Mutational analysis of an antibody Fv designed against a Streptomyces response regulator

The target was a DNA-binding response regulator from Streptomyces, possibly a single domain of it.

Target sequence: MTYRTTDNQRTGPQEDFSSIPAAPPTPGDLHAIPSLTPREREVLTLLGYAADNREISRRLGIAERTVKAHLTNLMTKIKVSSRTEAALYAYAHHGSLTDRP

Starting Fv, numbered sequentially along each chain: VH: EVQLVESGGGLVQPGGSLRLSCATSGYTYSDYMMHWMRQAPGKGLEWVAGIFYDGSYKSYADSVKGRFTISVDKSKNTLYLQMNSLRAEDTAVYYCARMPDDDDDDPVYGLDVWGQGTLVTVSS VL: DIQMTQSPSSLSASVGDRVTITCRASQDLLKFLNWYQQKPGKAPKLLIYYADNLESGVPSRFSGSGSGTDYTLTISSLQPEDFATYYCQQDIDTPFTFGAGTKVEIK

A model of the two together, with the target as the first chain:
Amino acid sequence: MTYRTTDNQRTGPQEDFSSIPAAPPTPGDLHAIPSLTPREREVLTLLGYAADNREISRRLGIAERTVKAHLTNLMTKIKVSSRTEAALYAYAHHGSLTDRP
Amino acid sequence: EVQLVESGGGLVQPGGSLRLSCATSGYTYSDYMMHWMRQAPGKGLEWVAGIFYDGSYKSYADSVKGRFTISVDKSKNTLYLQMNSLRAEDTAVYYCARMPDDDDDDPVYGLDVWGQGTLVTVSS
Amino acid sequence: DIQMTQSPSSLSASVGDRVTITCRASQDLLKFLNWYQQKPGKAPKLLIYYADNLESGVPSRFSGSGSGTDYTLTISSLQPEDFATYYCQQDIDTPFTFGAGTKVEIK
């Protein structure tokens, strides 16, 4: 990409990943993990592996509709607004989710 | 019309084995779970085991783990419960039932189709 | 395991009475609660699913309500054919669990 030796009066050069800000903070409320039911923790953990609802259903032995209900409820508890945010939360906090039975 | 028919019940001594069958008819596709329930004489209902009809994931009540095995033979449209190391407390009418597992419809149906049951008696 | 406490264990009522049966769960079921009717010598029959949805072919005098841990089956005008035992059952988690049942007797 074009890097200019221009002074500081213009916006930076063409986008590359070195010009992207530091990673955004992980979404959601880390302090909410103790409020999750055991099943909610299991659903959330599997989201961190990018599992879809059918895979979660098969792994946990519960209906897909039940998976969706757990997901909706846990998202309220951890204060995220999308499945993508829940997955990021689960990935970032994997250790905390799997340290408890 | 969907029908479930249990068979294979009978009298068996403690420590014995028995295999229950649940023949399914009236449908060929299998976004559903199958379950075994039992009911001891004069008592309430107890869930025993569950499986997805594609044979994936099996689950069991603690009272039967290690002794009972649930399985499906899709080519015969038949659900099985292999019961080993039988005890007097396993005496019950055994029912098979289905539970839809299709996420495409919002309403989840409970155990919407049941067989008529097959009696298992475990007695000296 | 999710414990299901059903009450009363039995009741007697007259034809035409309003009957209420309750089911309490040890944790939030998120409305994943079903009601079954069982007549002597017969398999259970699904009446209500997902707390408040009437199964096809079930008379409209049956209704369900509730959320969280507390659920109710109501028969608005008891009929002689409603003599049966009624069970609640959760299907949010395995092992699935049933209430102990409520035997309804017609006076």

All structures and changes in binding came from computation, and none was measured.

The first mutant combined heavy-chain D106Y with light-chain L30V. Heavy-chain Asp106, in CDR-H3, had no stable contact with the target, whereas light-chain Leu30, in CDR-L1, rested against target Ala69 and Asn73. When introduced into the starting Fv, the pair impaired predicted binding. The mutant could not be placed reliably on the target, and the starting design remained the baseline. The shorter valine may have fallen short of the target helix, but the bulky tyrosine could also have been responsible.

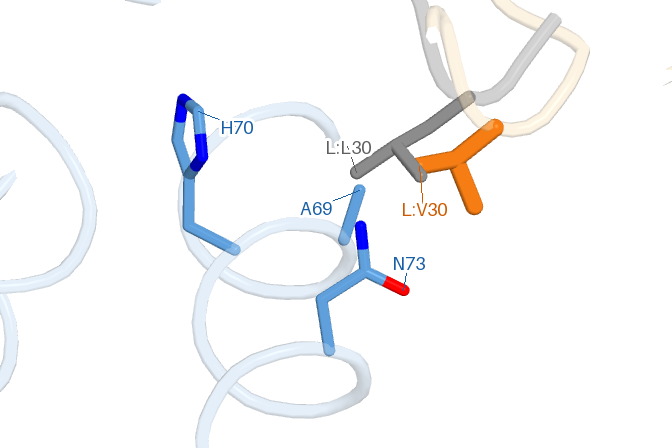
Light-chain L30V beside target Ala69, His70 and Asn73, with the old side chain in gray, the new one in orange and target residues in blue. The close-ups each come from a single predicted structure, whose polar contacts are dashed; the text counts only contacts that most of the models share.

The next mutant carried heavy-chain D106N and P107K, both in CDR-H3. Asp106 lacked a stable target contact, and Pro107 only grazed target Arg65. With these mutations, predicted binding got better, and the mutant became the baseline. Neither new side chain gained a contact. However, the salt bridge to target Lys68 passed from heavy-chain Asp103 to Asp105, and the backbone of light-chain Ile92 formed a hydrogen bond with target His70. Any benefit was probably indirect, through the shape or charge of this aspartate-rich loop.

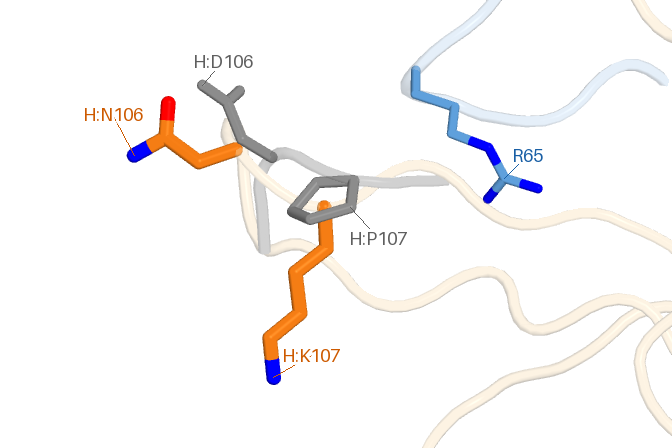
Heavy-chain P107K and D106N, shown with target Arg65.

Light-chain D93Q replaced a CDR-L3 aspartate that lay against target Arg39 and formed a salt bridge with it. The predicted comparison favored the baseline by a wide margin, and the mutation was discarded. No dependable model of the complex emerged. Glutamine can form hydrogen bonds but carries no charge, so this single mutation suggested that pairing a carboxylate with target Arg39 helped anchor the light chain.

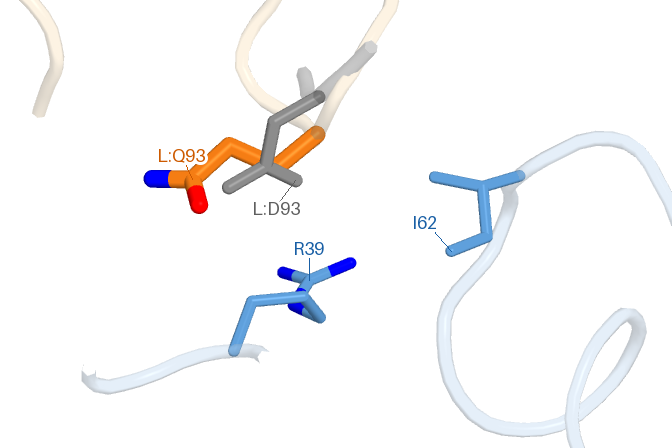
Light-chain D93Q, shown with target Arg39 and Ile62.

Heavy-chain Y109N altered a CDR-H3 tyrosine that leaned on target Arg65 and hydrogen-bonded to it through the backbone. The mutation had essentially no effect on predicted binding and was not adopted. The asparagine kept only marginal contact with the arginine, and heavy-chain Asp101 lost contact with target Ala63. The tyrosine's contribution thus appeared modest, perhaps because light-chain Phe32 also covered target Arg65.

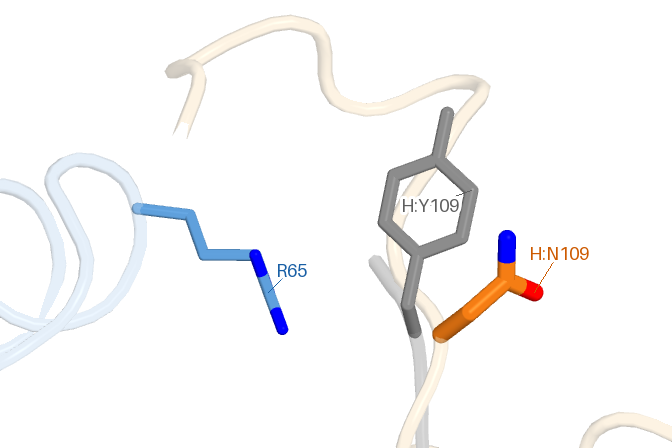
Heavy-chain Y109N, shown with target Arg65.

Heavy-chain M33I was then paired with light-chain T94L. Heavy-chain Met33, in CDR-H1, contacted target Ala63, while light-chain Thr94, in CDR-L3, only skimmed target Arg39, Gly61 and Ile62. Binding was predicted to improve, and both mutations entered the baseline. The isoleucine preserved the contact with target Ala63, although heavy-chain Asp101 lost its own, and the leucine settled against target Gly61. Glycine leaves the backbone exposed, and a longer nonpolar side chain plausibly covered this loop better, though the two mutations were not separated.

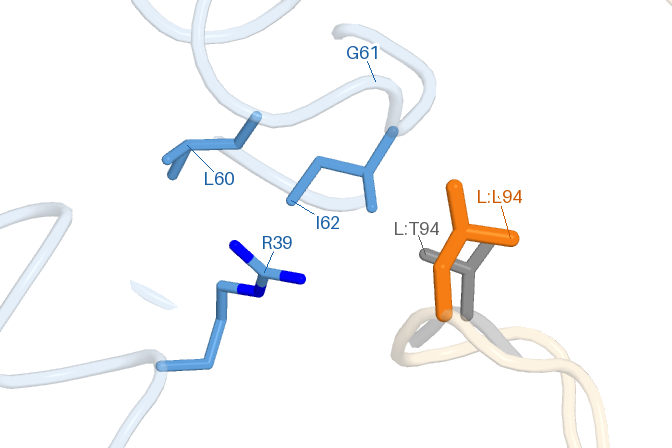
Light-chain T94L, shown with target Arg39, Leu60, Gly61 and Ile62.

Another mutant combined heavy-chain D103R with light-chain Q27L and I92H. In this baseline, heavy-chain Asp103 again formed a salt bridge with target Lys68 and sat near the like-charged target Glu64. Light-chain Gln27 brushed target Thr37, and light-chain Ile92 lay against target Thr66 and His70, with a backbone hydrogen bond to the latter. Compared with this mutant, the baseline held a large predicted advantage and was kept. The mutant's binding mode was uncertain. An arginine facing target Lys68 would be repelled, and histidine might fit poorly in place of isoleucine, but no single cause was established.

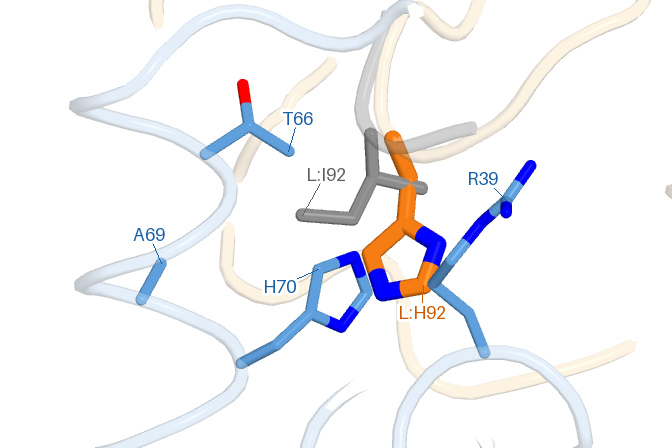
Light-chain I92H, laid onto the earlier design's pose, with target Arg39, Thr66, Ala69 and His70.

Heavy-chain Y57S, K58S and D102R were introduced together. Heavy-chain Tyr57, in CDR-H2, stretched across target Arg58, Arg59, Leu60 and Gly61, while heavy-chain Lys58 and Asp102 had no lasting contacts. The combination greatly improved predicted binding and became the baseline. Heavy-chain Ser57 lay against target Arg58 and hydrogen-bonded to its backbone, heavy-chain Ser58 made no stable contact, and heavy-chain Arg102 just reached target Glu64. Heavy-chain Asp54 also gained a salt bridge to target Arg54, and heavy-chain Asp103 met target Arg65. The small serine may have allowed a closer approach, while the charge reversal may have suited the nearby glutamate.

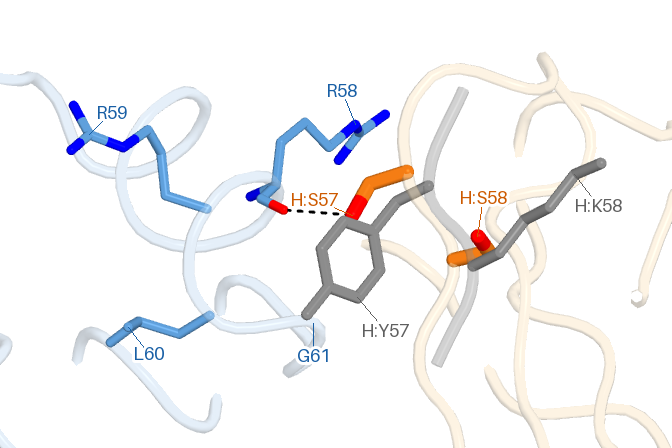
Heavy-chain Y57S and K58S, shown with target Arg58, Arg59, Leu60 and Gly61.

Heavy-chain M99G removed a side chain at the base of CDR-H3 that had no persistent contact with the target. Predicted binding got better, and the mutation was carried forward. The glycine made no contact either, but its neighbors shifted: heavy-chain Pro100 met target Ala63, and heavy-chain Arg102 came to rest against target Arg54 and Glu64. Heavy-chain Ile33 released target Ala63, and salt bridges were lost from heavy-chain Asp54 to target Arg54 and from heavy-chain Asp101 to target Arg58. The added room or flexibility probably let the loop seat more favorably.

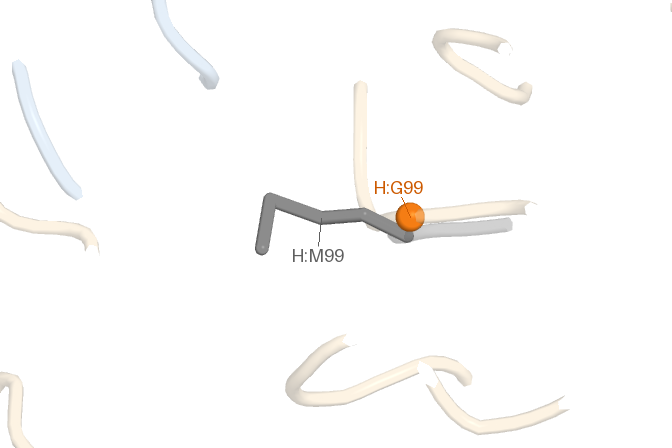
Heavy-chain M99G, with no target residue near enough to be drawn.

The following mutant carried heavy-chain F52G and R102S. Heavy-chain Phe52, in CDR-H2, covered target Ser57, Arg58 and Gly61. Heavy-chain Arg102 formed a salt bridge with target Glu64 and also contacted target Arg54 despite their like charges. The prediction went heavily in favor of the baseline, which was retained. The glycine had no stable contact, and the serine only glanced off target Arg54, Glu64 and Arg65. An aromatic surface and an ion pair had disappeared together, and either loss could have mattered.

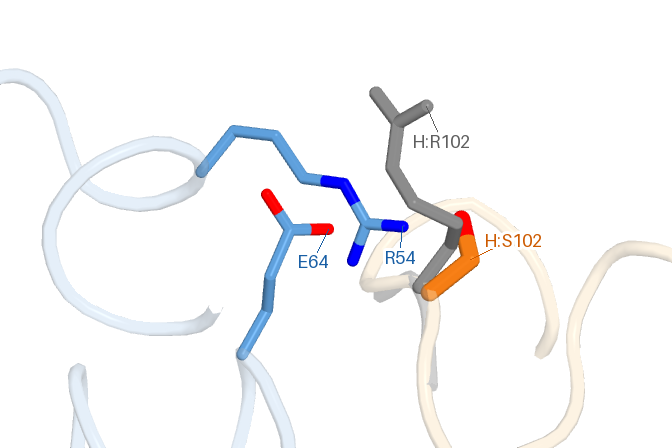
Heavy-chain R102S, shown with target Arg54 and Glu64.

Heavy-chain S59P was combined with light-chain F32W and L94I. Heavy-chain Ser59 lightly touched target Gly61, light-chain Phe32 lay over target Arg65, Thr66 and Ala69, and light-chain Leu94 contacted target Gly61 and Ile62. Together the mutations impaired predicted binding, and none was kept. The tryptophan and isoleucine retained their predecessors' partners, and the proline pressed against target Gly61, so local contacts did not explain the result. CDR-H3 did shift, which may have been the cost: heavy-chain Arg102 lost its packing with target Arg54 and Glu64, although heavy-chain Asp101 gained a hydrogen bond to the glutamate's backbone.

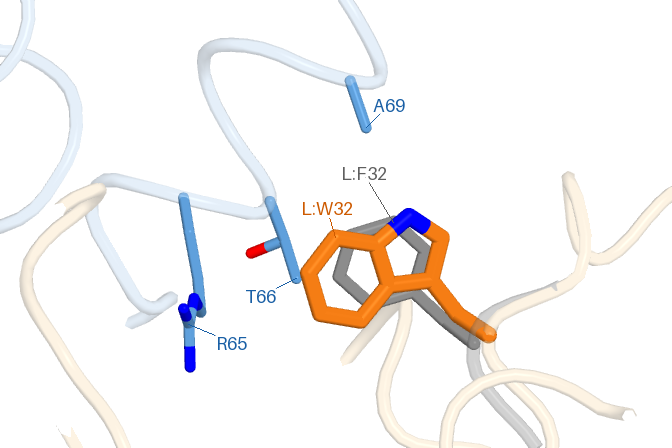
Light-chain F32W, shown with target Arg65, Thr66 and Ala69.

Heavy-chain R102P and light-chain L30N replaced, respectively, the arginine paired with target Glu64 and the leucine resting on target Ala69 and Asn73. Predicted binding got much worse, and the baseline stood. The proline had no stable target contact, and the asparagine kept only target Asn73. Heavy-chain Asp101 also lost its salt bridge to target Arg54 and its backbone hydrogen bond with target Glu64. New salt bridges from heavy-chain Asp31 to target Arg54 and Arg58 evidently did not compensate. Proline may have distorted CDR-H3, while asparagine offered less nonpolar surface to the target alanine.

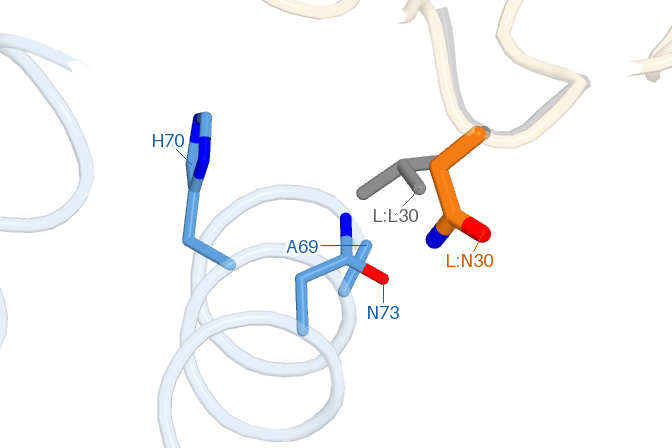
Light-chain L30N, shown with target Ala69, His70 and Asn73.

Heavy-chain F52N and light-chain L30D changed the phenylalanine over target Ser57, Arg58 and Gly61 and the leucine beside target Ala69 and Asn73. The predicted advantage lay strongly with the baseline, and the pair was dropped. The complex could not be modelled with confidence. Both mutations put polar groups at sites of nonpolar packing, a plausible cause, although their individual effects were unresolved.

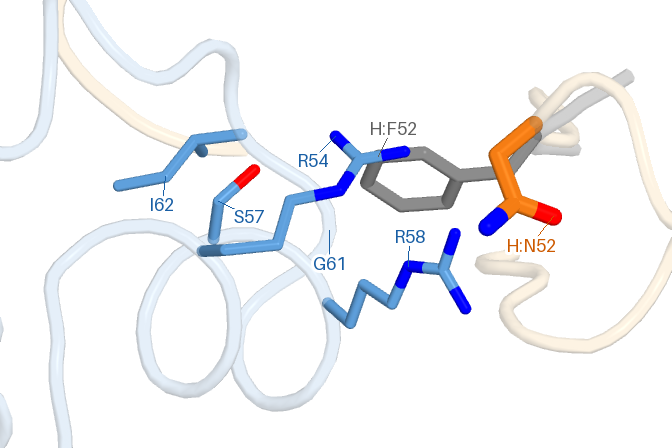
Heavy-chain F52N, laid onto the earlier design's pose, with target Arg54, Ser57, Arg58, Gly61 and Ile62.

Heavy-chain S57R and D101I were tested with light-chain L94F. Heavy-chain Ser57 hydrogen-bonded to the backbone of target Arg58, heavy-chain Asp101 formed a salt bridge with target Arg54 and a backbone hydrogen bond with target Glu64, and light-chain Leu94 covered target Gly61 and Ile62. These mutations severely impaired predicted binding and were not retained. No reliable placement was found. Possible causes included repulsion between the new arginine and target Arg58, loss of the aspartate's charge, and crowding by the phenylalanine.

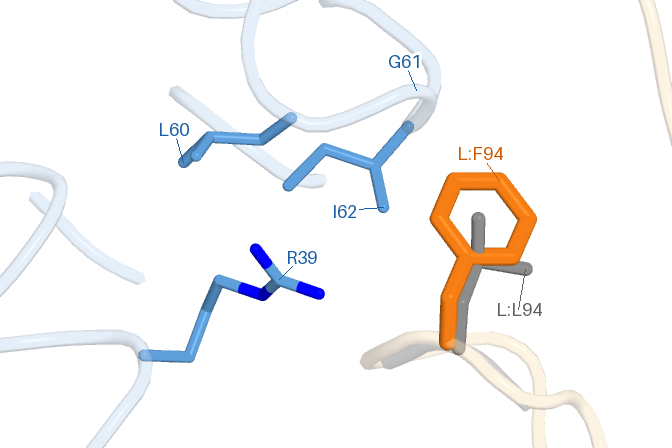
Light-chain L94F, laid onto the earlier design's pose, with target Arg39, Leu60, Gly61 and Ile62.

Light-chain L94S, on its own, replaced the leucine lying against target Gly61 and Ile62. Predicted binding got worse, so the leucine stayed. The serine hydrogen-bonded to target Arg39 through both side chain and backbone, while light-chain Phe96 picked up contact with target Ile62. Nonpolar coverage of the target loop therefore seemed worth more here than hydrogen bonds to the arginine.

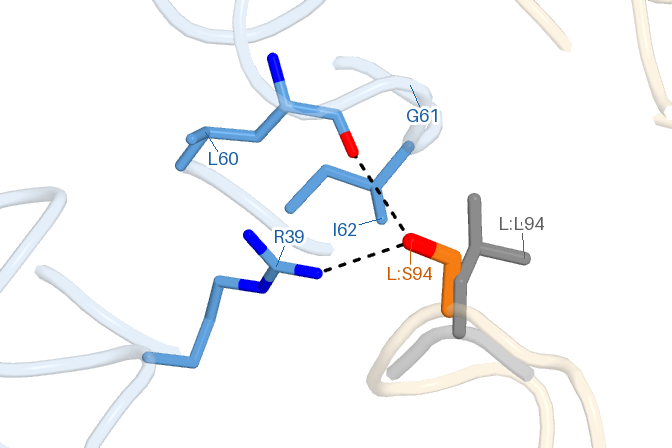
Light-chain L94S, shown with target Arg39, Leu60, Gly61 and Ile62.

Heavy-chain S57Y and light-chain L94T restored starting residues in place of the serine bonded to the backbone of target Arg58 and the leucine on target Gly61 and Ile62. The baseline had the predicted advantage and was unchanged. The tyrosine contacted target Arg58 and Arg59 without the backbone hydrogen bond, and the threonine traded the loop contacts for a hydrogen bond to target Arg39. The latter exchange resembled that of light-chain L94S, though either reversion could have contributed.

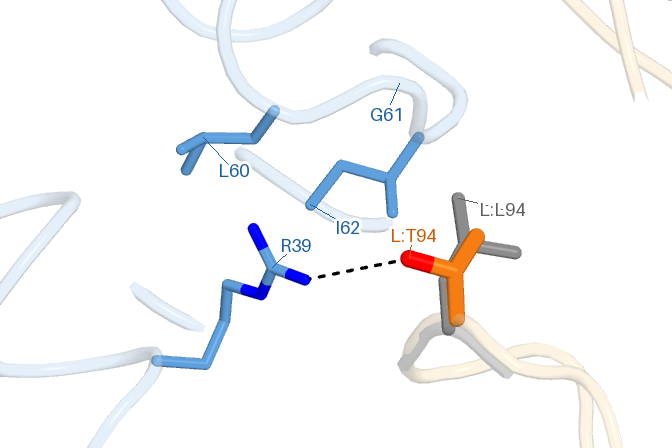
Light-chain L94T, shown with target Arg39, Leu60, Gly61 and Ile62.

The best design overall was the baseline established by heavy-chain M99G. It carried heavy-chain M33I, Y57S, K58S, M99G, D102R, D106N and P107K, plus light-chain T94L. Its interface was modelled with confidence, and its predicted binding was far better than that of the starting Fv.

Final sequence: VH: EVQLVESGGGLVQPGGSLRLSCATSGYTYSDYIMHWMRQAPGKGLEWVAGIFYDGSSSSYADSVKGRFTISVDKSKNTLYLQMNSLRAEDTAVYYCARGPDRDDDNKVYGLDVWGQGTLVTVSS VL: DIQMTQSPSSLSASVGDRVTITCRASQDLLKFLNWYQQKPGKAPKLLIYYADNLESGVPSRFSGSGSGTDYTLTISSLQPEDFATYYCQQDIDLPFTFGAGTKVEIK

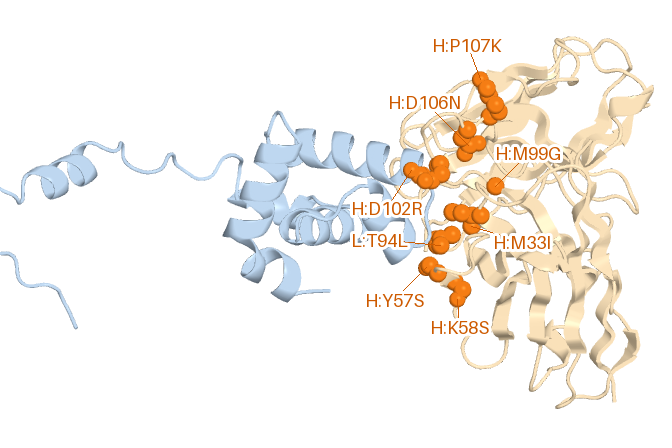
The final complex, with the target in pale blue, the binder in pale orange and side chains that differ from the start as orange spheres.

The predictions favored a binder that matched this largely basic surface charge by charge. Light-chain Asp93 paired with target Arg39, heavy-chain Asp54 with target Arg58, heavy-chain Asp101 with target Arg54, and heavy-chain Asp103 with target Arg65 and Lys68, while heavy-chain Arg102 met the acidic target Glu64. Nonpolar side chains supplied the packing: heavy-chain Phe52 and light-chain Leu94 around target Gly61, heavy-chain Pro100 on target Ala63, and light-chain Leu30, Phe32 and Ile92 along the target helix from Arg65 to Asn73. Small residues were favored at heavy-chain position 57, where serine bonded to the target backbone, and at heavy-chain position 99, where glycine appeared to help CDR-H3 settle.

The clearest changes to avoid, each predicted in isolation, were removing the charge of light-chain Asp93 and exchanging light-chain Leu94 for a small polar residue. Evidence from combined mutations also argued against shrinking heavy-chain Phe52 or light-chain Leu30 or making them polar, replacing heavy-chain Arg102, and placing arginine opposite target Arg58 or Lys68.